Q: What is the target, and where does the binder sit on it? The target sequence is MKFIQTDTAPTPNGHYNQASVVGQSLYISAQLPHENLLGPSSQLEEAIPAQTHSVLESLLAITHSAGGDTTNLAFVRFYTTDLRYWPLIDEAFAKFMGNHKPARSVIIVSAIKQNFLVMAEATSELPKE

The starting design, a 76-residue minibinder, is GLSPEQIADLLFQAALKIGKKERKKKGLSVEEMVELMRELVRAMAAKLGLPEEIIAIADEFVKNAEEYYRDREASQ

The predicted pose of the binder on its target:
Amino acid sequence: MKFIQTDTAPTPNGHYNQASVVGQSLYISAQLPHENLLGPSSQLEEAIPAQTHSVLESLLAITHSAGGDTTNLAFVRFYTTDLRYWPLIDEAFAKFMGNHKPARSVIIVSAIKQNFLVMAEATSELPKE
Amino acid sequence: GLSPEQIADLLFQAALKIGKKERKKKGLSVEEMVELMRELVRAMAAKLGLPEEIIAIADEFVKNAEEYYRDREASQ
């Protein structure tokens, strides 16, 4: 088992790595939006596209560091705090992924750290060497 | 027009920018940076004649910033 830490994604804020590699599977830790989105505006529904894009960029950055690209994202699990945000996450996700349609879930949770509205984790399939 | 959250965010971002600069320059703890940020938010709000609602919103996010930076300290 190998572990991933890249400077192109947010530094882990606890006892974990950005991702683990088992065989050809990359298990990516949950990603919060980037710190530049921290602030009162992050509570607004209008912030959801930017937060969704930010978490997807982090998941992709970690996938890239392991040799993959967008088409290697196999399963993306979103967390959000209100069912009303689901369509906004879906639209931003579709825009980010283009023609790629990985497995996906959207889960409603009571809270996300720093009162962000979106968080995501993923599993990617690594390309063969 | 700007919403109360958007106005509070302008104060918060200004305070955060100064707080981060002073922390790096003077080696402030997270607690010291947060205290400075709270003082800056209140001073700016008073100077601009902004209502207490704006201060309260910004203060909530100063608390969120404290949590964020404490987590980063724990992971380093």
């Amino acid at each position: 088992m190998k572990f991933i830490q890249t400077d192109t994604a947010p530094t882990p804020n606890g006892h974990y790595n950005q991702a683990s590699v088992v065989g050809q599977s990359l298990y990516i830790s949950a990603q919060l939006p980037h710190e530049n989105l921290l602030g009162p505006s992050s509570q607004l529904e209008e912030a959801i596209p930017a937060q969704t894009h930010s978490v997807l960029e982090s998941l992709l950055a970690i996938t890239h560091s392991a040799g993959g690209d967008t088409t290697n994202l196999a399963f993306v699990r979103f967390y959000t705090t209100d069912l009303r945000y689901w369509p906004l996450i879906d639209e931003a996700f579709a825009k980010f992924m283009g023609n790629h349609k990985p497995a996906r879930s959207v889960i409603i949770v009571s809270a996300i750290k720093q009162n962000f509205l979106v968080m995501a984790e993923a599993t990617s399939e690594l390309p063969k060497e | 027009g700007l919403s109360p959250e958007q106005i509070a965010d302008l104060l918060f971002q200004a305070a955060l920018k100064i707080g981060k600069k002073e922390r790096k320059k003077k080696g402030l703890s997270v607690e010291e940076m947060v205290e400075l940020m709270r003082e800056l938010v209140r001073a700016m709000a008073a100077k601009l004649g902004l209502p207490e609602e704006i201060i309260a919103i910004a203060d909530e996010f100063v608390k969120n910033a404290e949590e964020y930076y404490r987590d980063r300290e724990a992971s380093q």

A: The target is a RidA family protein from Vibrio. The binder's first and third helices meet the target stretch from Glu35 to Leu44, and the third also reaches target loops around Asn13 and Gln114. All structures and binding effects described here are computed predictions, not measurements.

Q: The first trial mutates binder asparagine 64 to valine. What happens?

A: Asn64, in the third helix, rests against target Gln114 and hydrogen-bonds to its backbone. The modelled interface improves greatly, and this variant becomes the parent sequence. Val64 keeps the packing without the hydrogen bond, while binder Asp71 gains a hydrogen bond to target Asn13. A compact nonpolar side chain seems to suit this spot better than an amide.

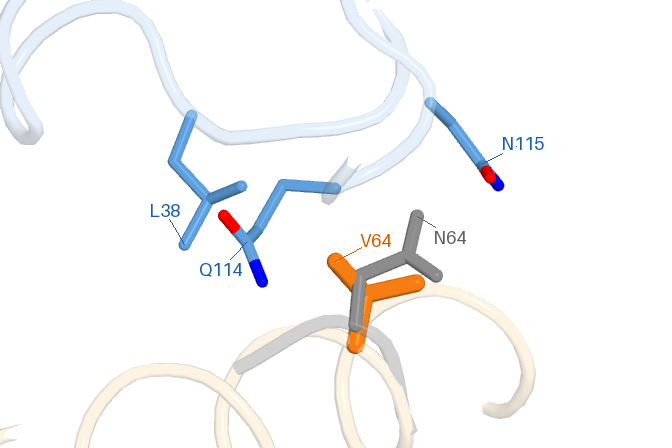
Asparagine 64 to valine, with the old side chain gray, the new one orange, and target Leu38, Gln114 and Asn115 blue. Only one of the repeated predictions is pictured each time, with dashes for its possible hydrogen bonds; a bond that most other predictions lack is treated as absent in the text.

Q: What about glutamate 67 to serine?

A: In the parent sequence, Glu67 of the third helix only grazes target Lys113 and Gln114. The predicted effect is about neutral, and the mutation is not kept. Ser67 just brushes Gln114, suggesting that this position contributes little.

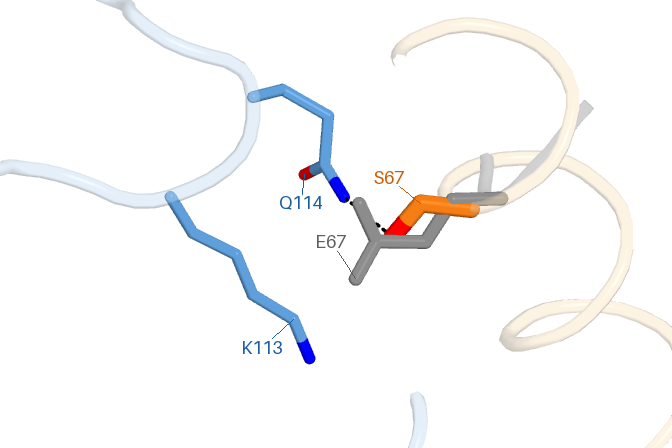
Glutamate 67 to serine, beside target Lys113 and Gln114.

Q: And alanine 8 to glutamate, in the first helix?

A: Ala8 lies against target Pro40. The variant underperforms badly in silico and is dropped. It has no reliable placement on the target, perhaps because a long, charged side chain cannot fit where a methyl group meets the proline ring.

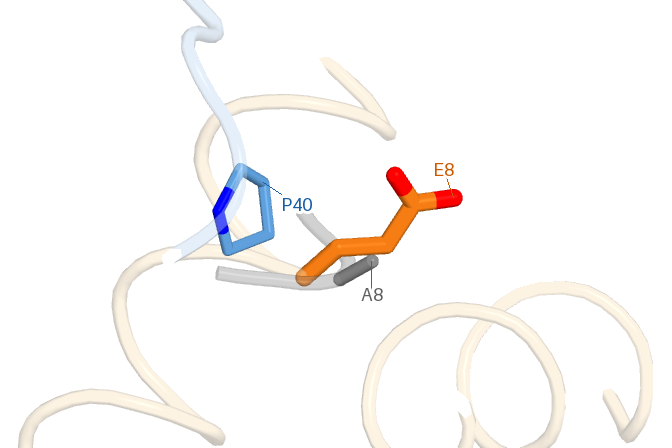
Alanine 8 to glutamate, with target Pro40.

Q: How does alanine 58 to isoleucine fare?

A: Ala58, in the third helix, has only marginal contact with target Pro40. The variant outperforms the parent sequence in silico and replaces it. Ile58 makes no consistent target contact, and the binder loses both the Lys20 salt bridge to target Glu35 and the Asp71 hydrogen bond to target Asn13. The contacts do not explain the gain, though better packing within the binder is a possibility.

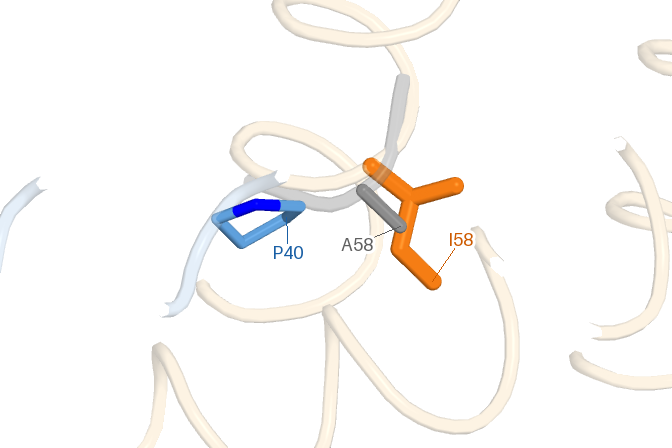
Alanine 58 to isoleucine, with target Pro40.

Q: What does glutamine 13 to arginine do?

A: Binder Gln13, in the first helix, hydrogen-bonds to the backbone of target Leu38. The predicted effect is strongly negative, so glutamine stays. Arg13 bonds to the target backbone at Asn36, Leu38 and Pro40, and binder Asp9 picks up contacts with target Ser42. However, binder Glu5 and Gln6 come off target Leu44, and Ala8 off target Pro40. The new hydrogen bonds apparently cannot make up for that packing.

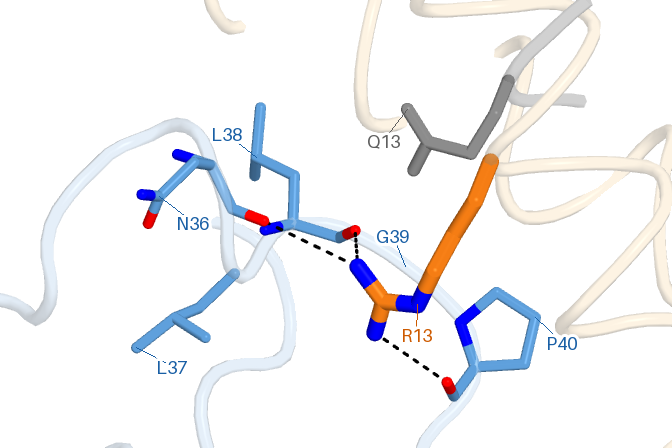
Glutamine 13 to arginine, with target Asn36 through Pro40.

Q: What about glutamine 76 to lysine?

A: Gln76, in the binder's C-terminal tail, has no lasting contact with the target. The mutation is predicted to impair binding and is discarded. Lys76 has no such contact either, although binder Lys20 regains its salt bridge to target Glu35. The contacts leave this result unexplained.

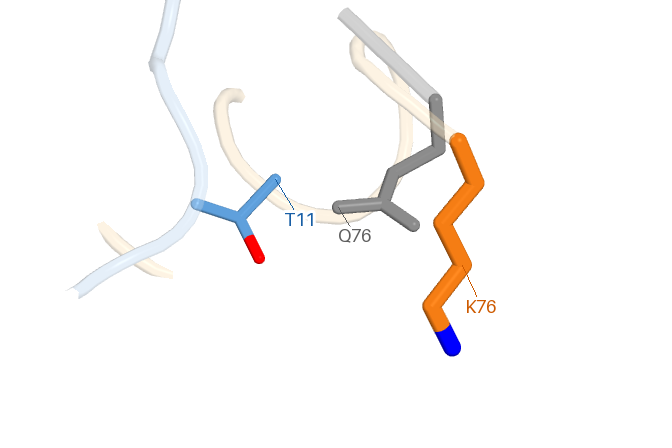
Glutamine 76 to lysine, with target Thr11.

Q: How about aspartate 9 to valine?

A: Asp9, in the first helix, sits against target Gly39, Pro40 and Ser41 and hydrogen-bonds to that serine. The modelled interface deteriorates sharply, and the parent sequence stands. No dependable binding arrangement emerges, plausibly because valine cannot accept the hydrogen bond.

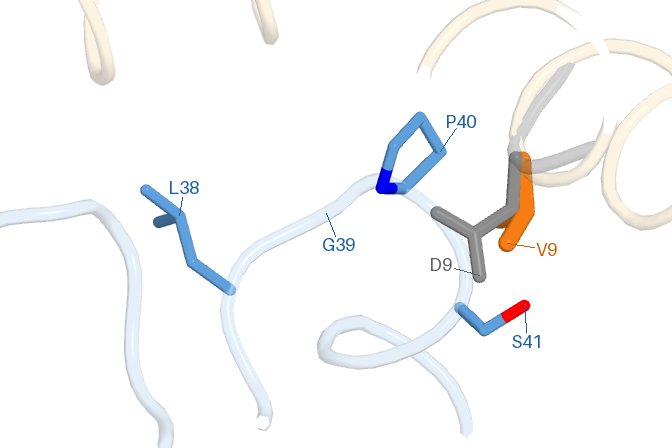
Aspartate 9 to valine, overlaid on the parent's pose, with target Leu38 through Ser41.

Q: What happens with glutamine 13 to alanine?

A: This removes the amide that bonds to the backbone of target Leu38. The variant underperforms by a wide margin in silico and is set aside. Ala13 makes no persistent contact, the binder shifts, and Glu5, Gln6 and Ala8 lose the same packing as with arginine. Since both a longer and a shorter residue do this, glutamine may have the reach that keeps the first helix seated.

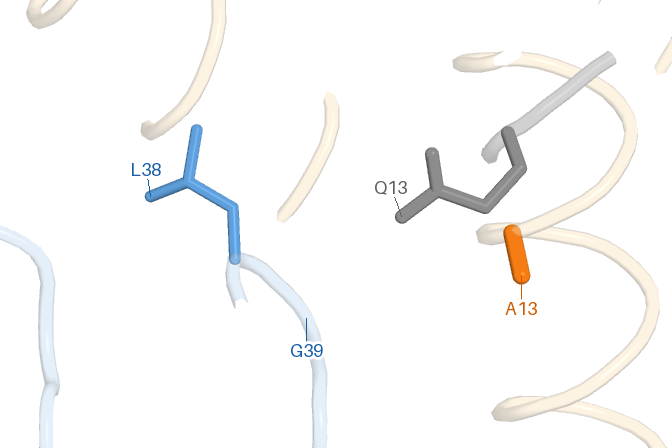
Glutamine 13 to alanine, near target Leu38 and Gly39.

Q: And phenylalanine 61 to aspartate?

A: Phe61, in the third helix, covers target Gly39, Pro40, Gln43 and Asn115. The mutation is predicted to impair binding severely and is not kept. The binder's position becomes uncertain. Aspartate probably fails to replace the broad aromatic surface, and burying its charge would be costly.

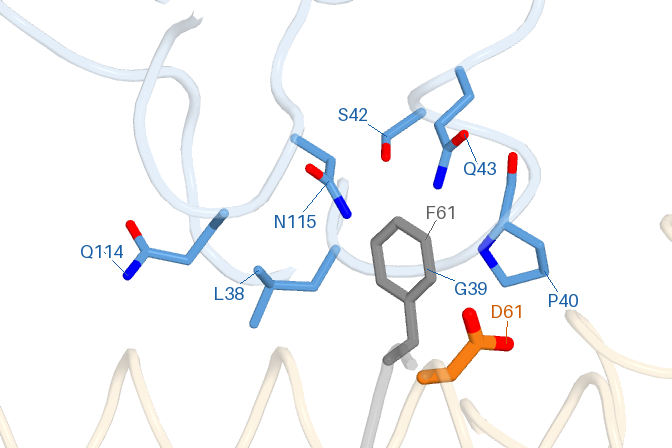
Phenylalanine 61 to aspartate, among target residues including Gly39, Pro40, Gln43 and Asn115.

Q: What comes of valine 64 to glutamate?

A: Val64 leans on target Gln114. The predicted effect is heavily negative, so valine remains. The variant has no trustworthy docked structure. With valine ahead of both asparagine and glutamate, the position appears to favor compact nonpolar packing over polar or charged groups.

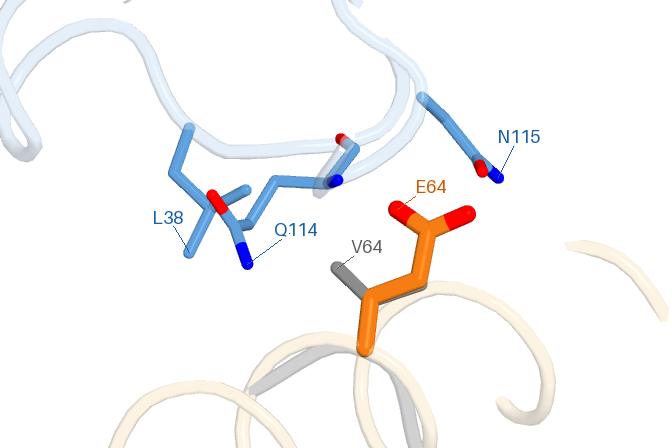
Valine 64 to glutamate, overlaid on the parent's pose, with target Leu38, Gln114 and Asn115.

Q: How does glutamate 5 to arginine turn out?

A: Glu5, early in the first helix, presses against target Pro40 and Leu44. The modelled interface deteriorates greatly, and the mutation is rejected. The binder sits differently, with Arg5 hydrogen-bonding to the backbone of target Glu35 and Leu38. Arginine's affinity for backbone carbonyls may draw the helix from its seat in the model.

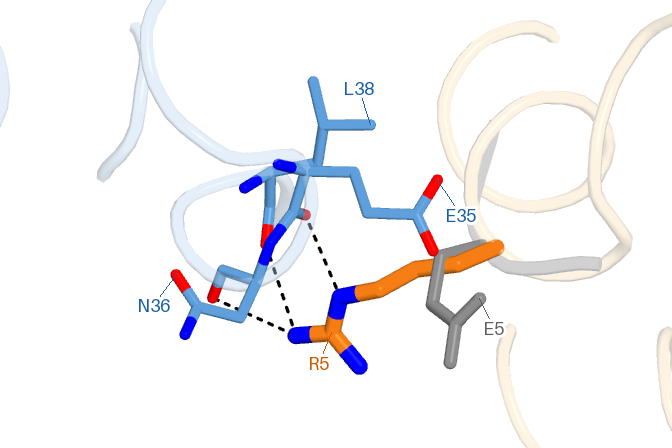
Glutamate 5 to arginine, with the old binder overlaid on the new pose beside target Glu35, Asn36 and Leu38.

Q: What about tyrosine 69 to arginine?

A: Tyr69, in the third helix, scarcely reaches target Glu35 in the parent sequence. The variant underperforms drastically in silico and is dropped. No convincing complex emerges, which so light a contact does not explain. The ring might instead support the binder's own fold.

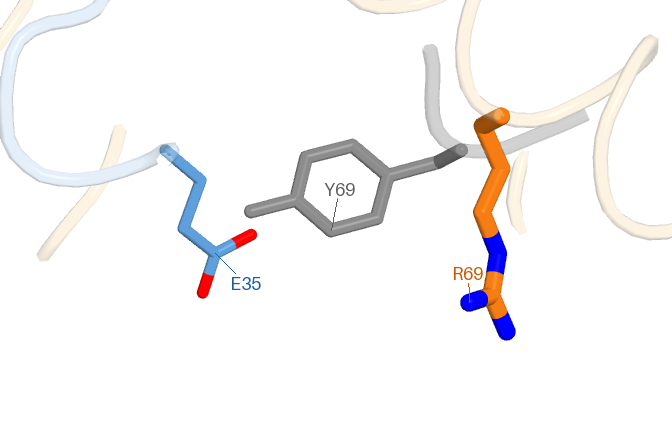
Tyrosine 69 to arginine, overlaid on the parent's pose, with target Glu35.

Q: And aspartate 9 to methionine?

A: Asp9 hydrogen-bonds to target Ser41 while touching Gly39 and Pro40. The predicted effect is strongly negative, and aspartate stays. As with valine, the binder cannot be placed reliably. Branched and flexible nonpolar residues both falter, which points to a need for the polar bond.

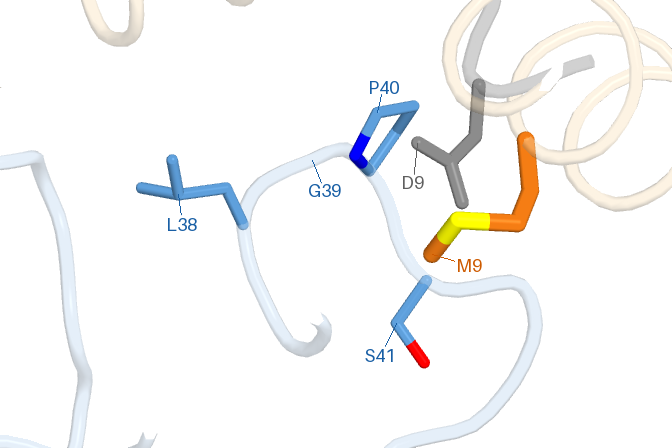
Aspartate 9 to methionine, with target Leu38 through Ser41.

Q: What does glutamate 5 to glycine do?

A: It removes the side chain lying on target Pro40 and Leu44. This is predicted to impair binding greatly and is not carried forward. The model settles on no clear arrangement. Glycine offers no side-chain packing and may loosen the helix. Together with the arginine trial, this suggests that glutamate's fit here matters.

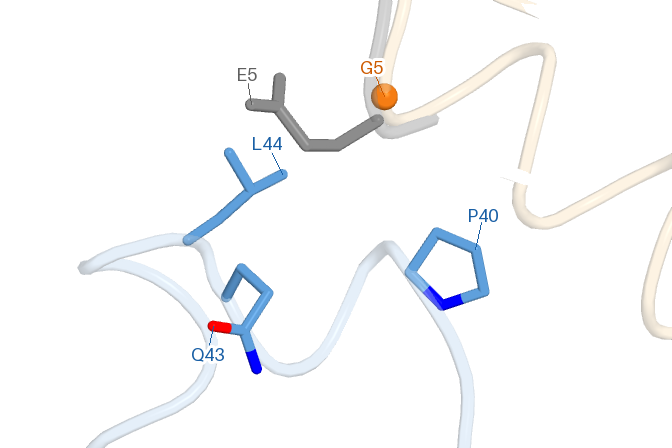
Glutamate 5 to glycine, overlaid on the parent's pose, with target Pro40, Gln43 and Leu44.

Q: How about tyrosine 68 to leucine?

A: Tyr68, in the third helix, lies against target Glu35 and Gln114 and hydrogen-bonds to Glu35. The modelled interface deteriorates severely, so tyrosine is retained. The variant lacks a well-defined binding mode, probably because leucine supplies neither the hydroxyl nor the ring's reach.

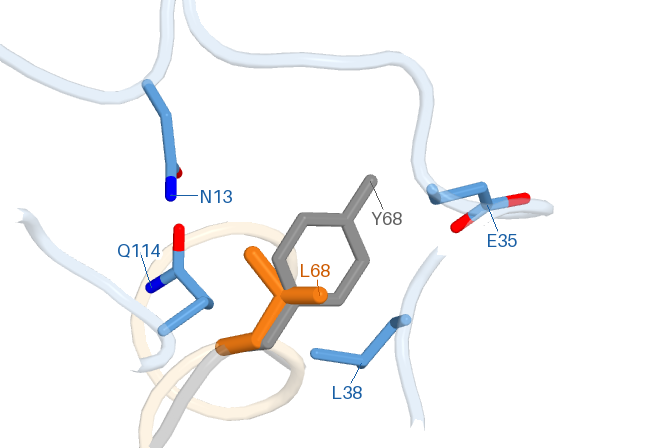
Tyrosine 68 to leucine, overlaid on the parent's pose, with target Asn13, Glu35, Leu38 and Gln114.

Q: What happens with arginine 72 to glutamine?

A: Arg72, in the third helix, hydrogen-bonds to the backbone of target Thr11, and its own backbone bonds to target Asn13. The variant underperforms in silico and is not kept. Gln72 merely skims Asn13, so the shorter side chain probably cannot hold this loop.

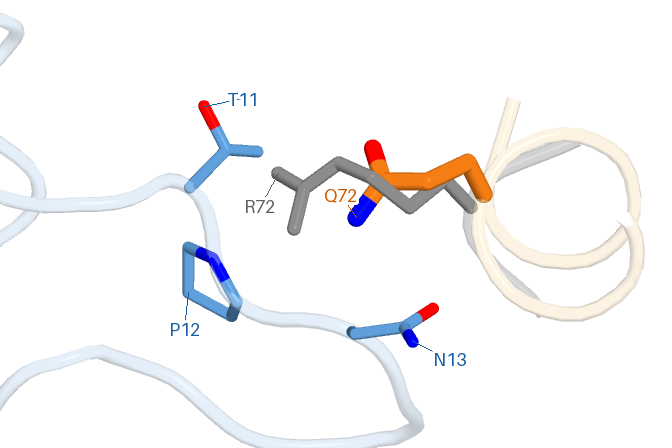
Arginine 72 to glutamine, with target Thr11, Pro12 and Asn13.

Q: Which design comes out best overall?

A: The one carrying asparagine 64 to valine and alanine 58 to isoleucine. It far outperforms the starting design in silico, and its interface is predicted with confidence. Its sequence is GLSPEQIADLLFQAALKIGKKERKKKGLSVEEMVELMRELVRAMAAKLGLPEEIIAIIDEFVKVAEEYYRDREASQ

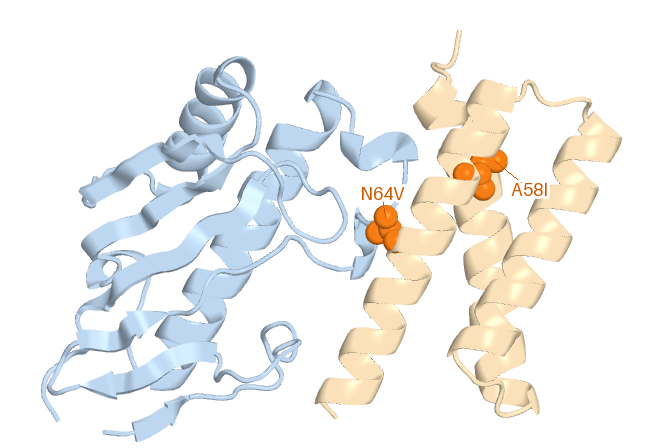
The final complex, with the target pale blue, the binder pale orange, and binder Ile58 and Val64 as orange spheres.

Q: What does this target want from a binder?

A: The predictions favor close packing around target Pro40, with a small Ala8, an aromatic Phe61 and a Glu5 that also reaches target Leu44. Alongside these, they favor Asp9 bonding to target Ser41 and Gln13 to the backbone of target Leu38. On the third helix, they prefer a compact nonpolar Val64 against target Gln114, Tyr68 at target Glu35, and a long Arg72 reaching target Thr11. Ile58 and Tyr69 are favored despite little direct contact, while position 67 tolerates serine.

They argue against acidic residues at binder positions 8, 61 and 64, nonpolar replacements for Asp9, and shortening Glu5, Gln13, Tyr68 or Arg72. They also disfavor arginine at 5 or 13, where new hydrogen bonds come with a change in how the first helix sits.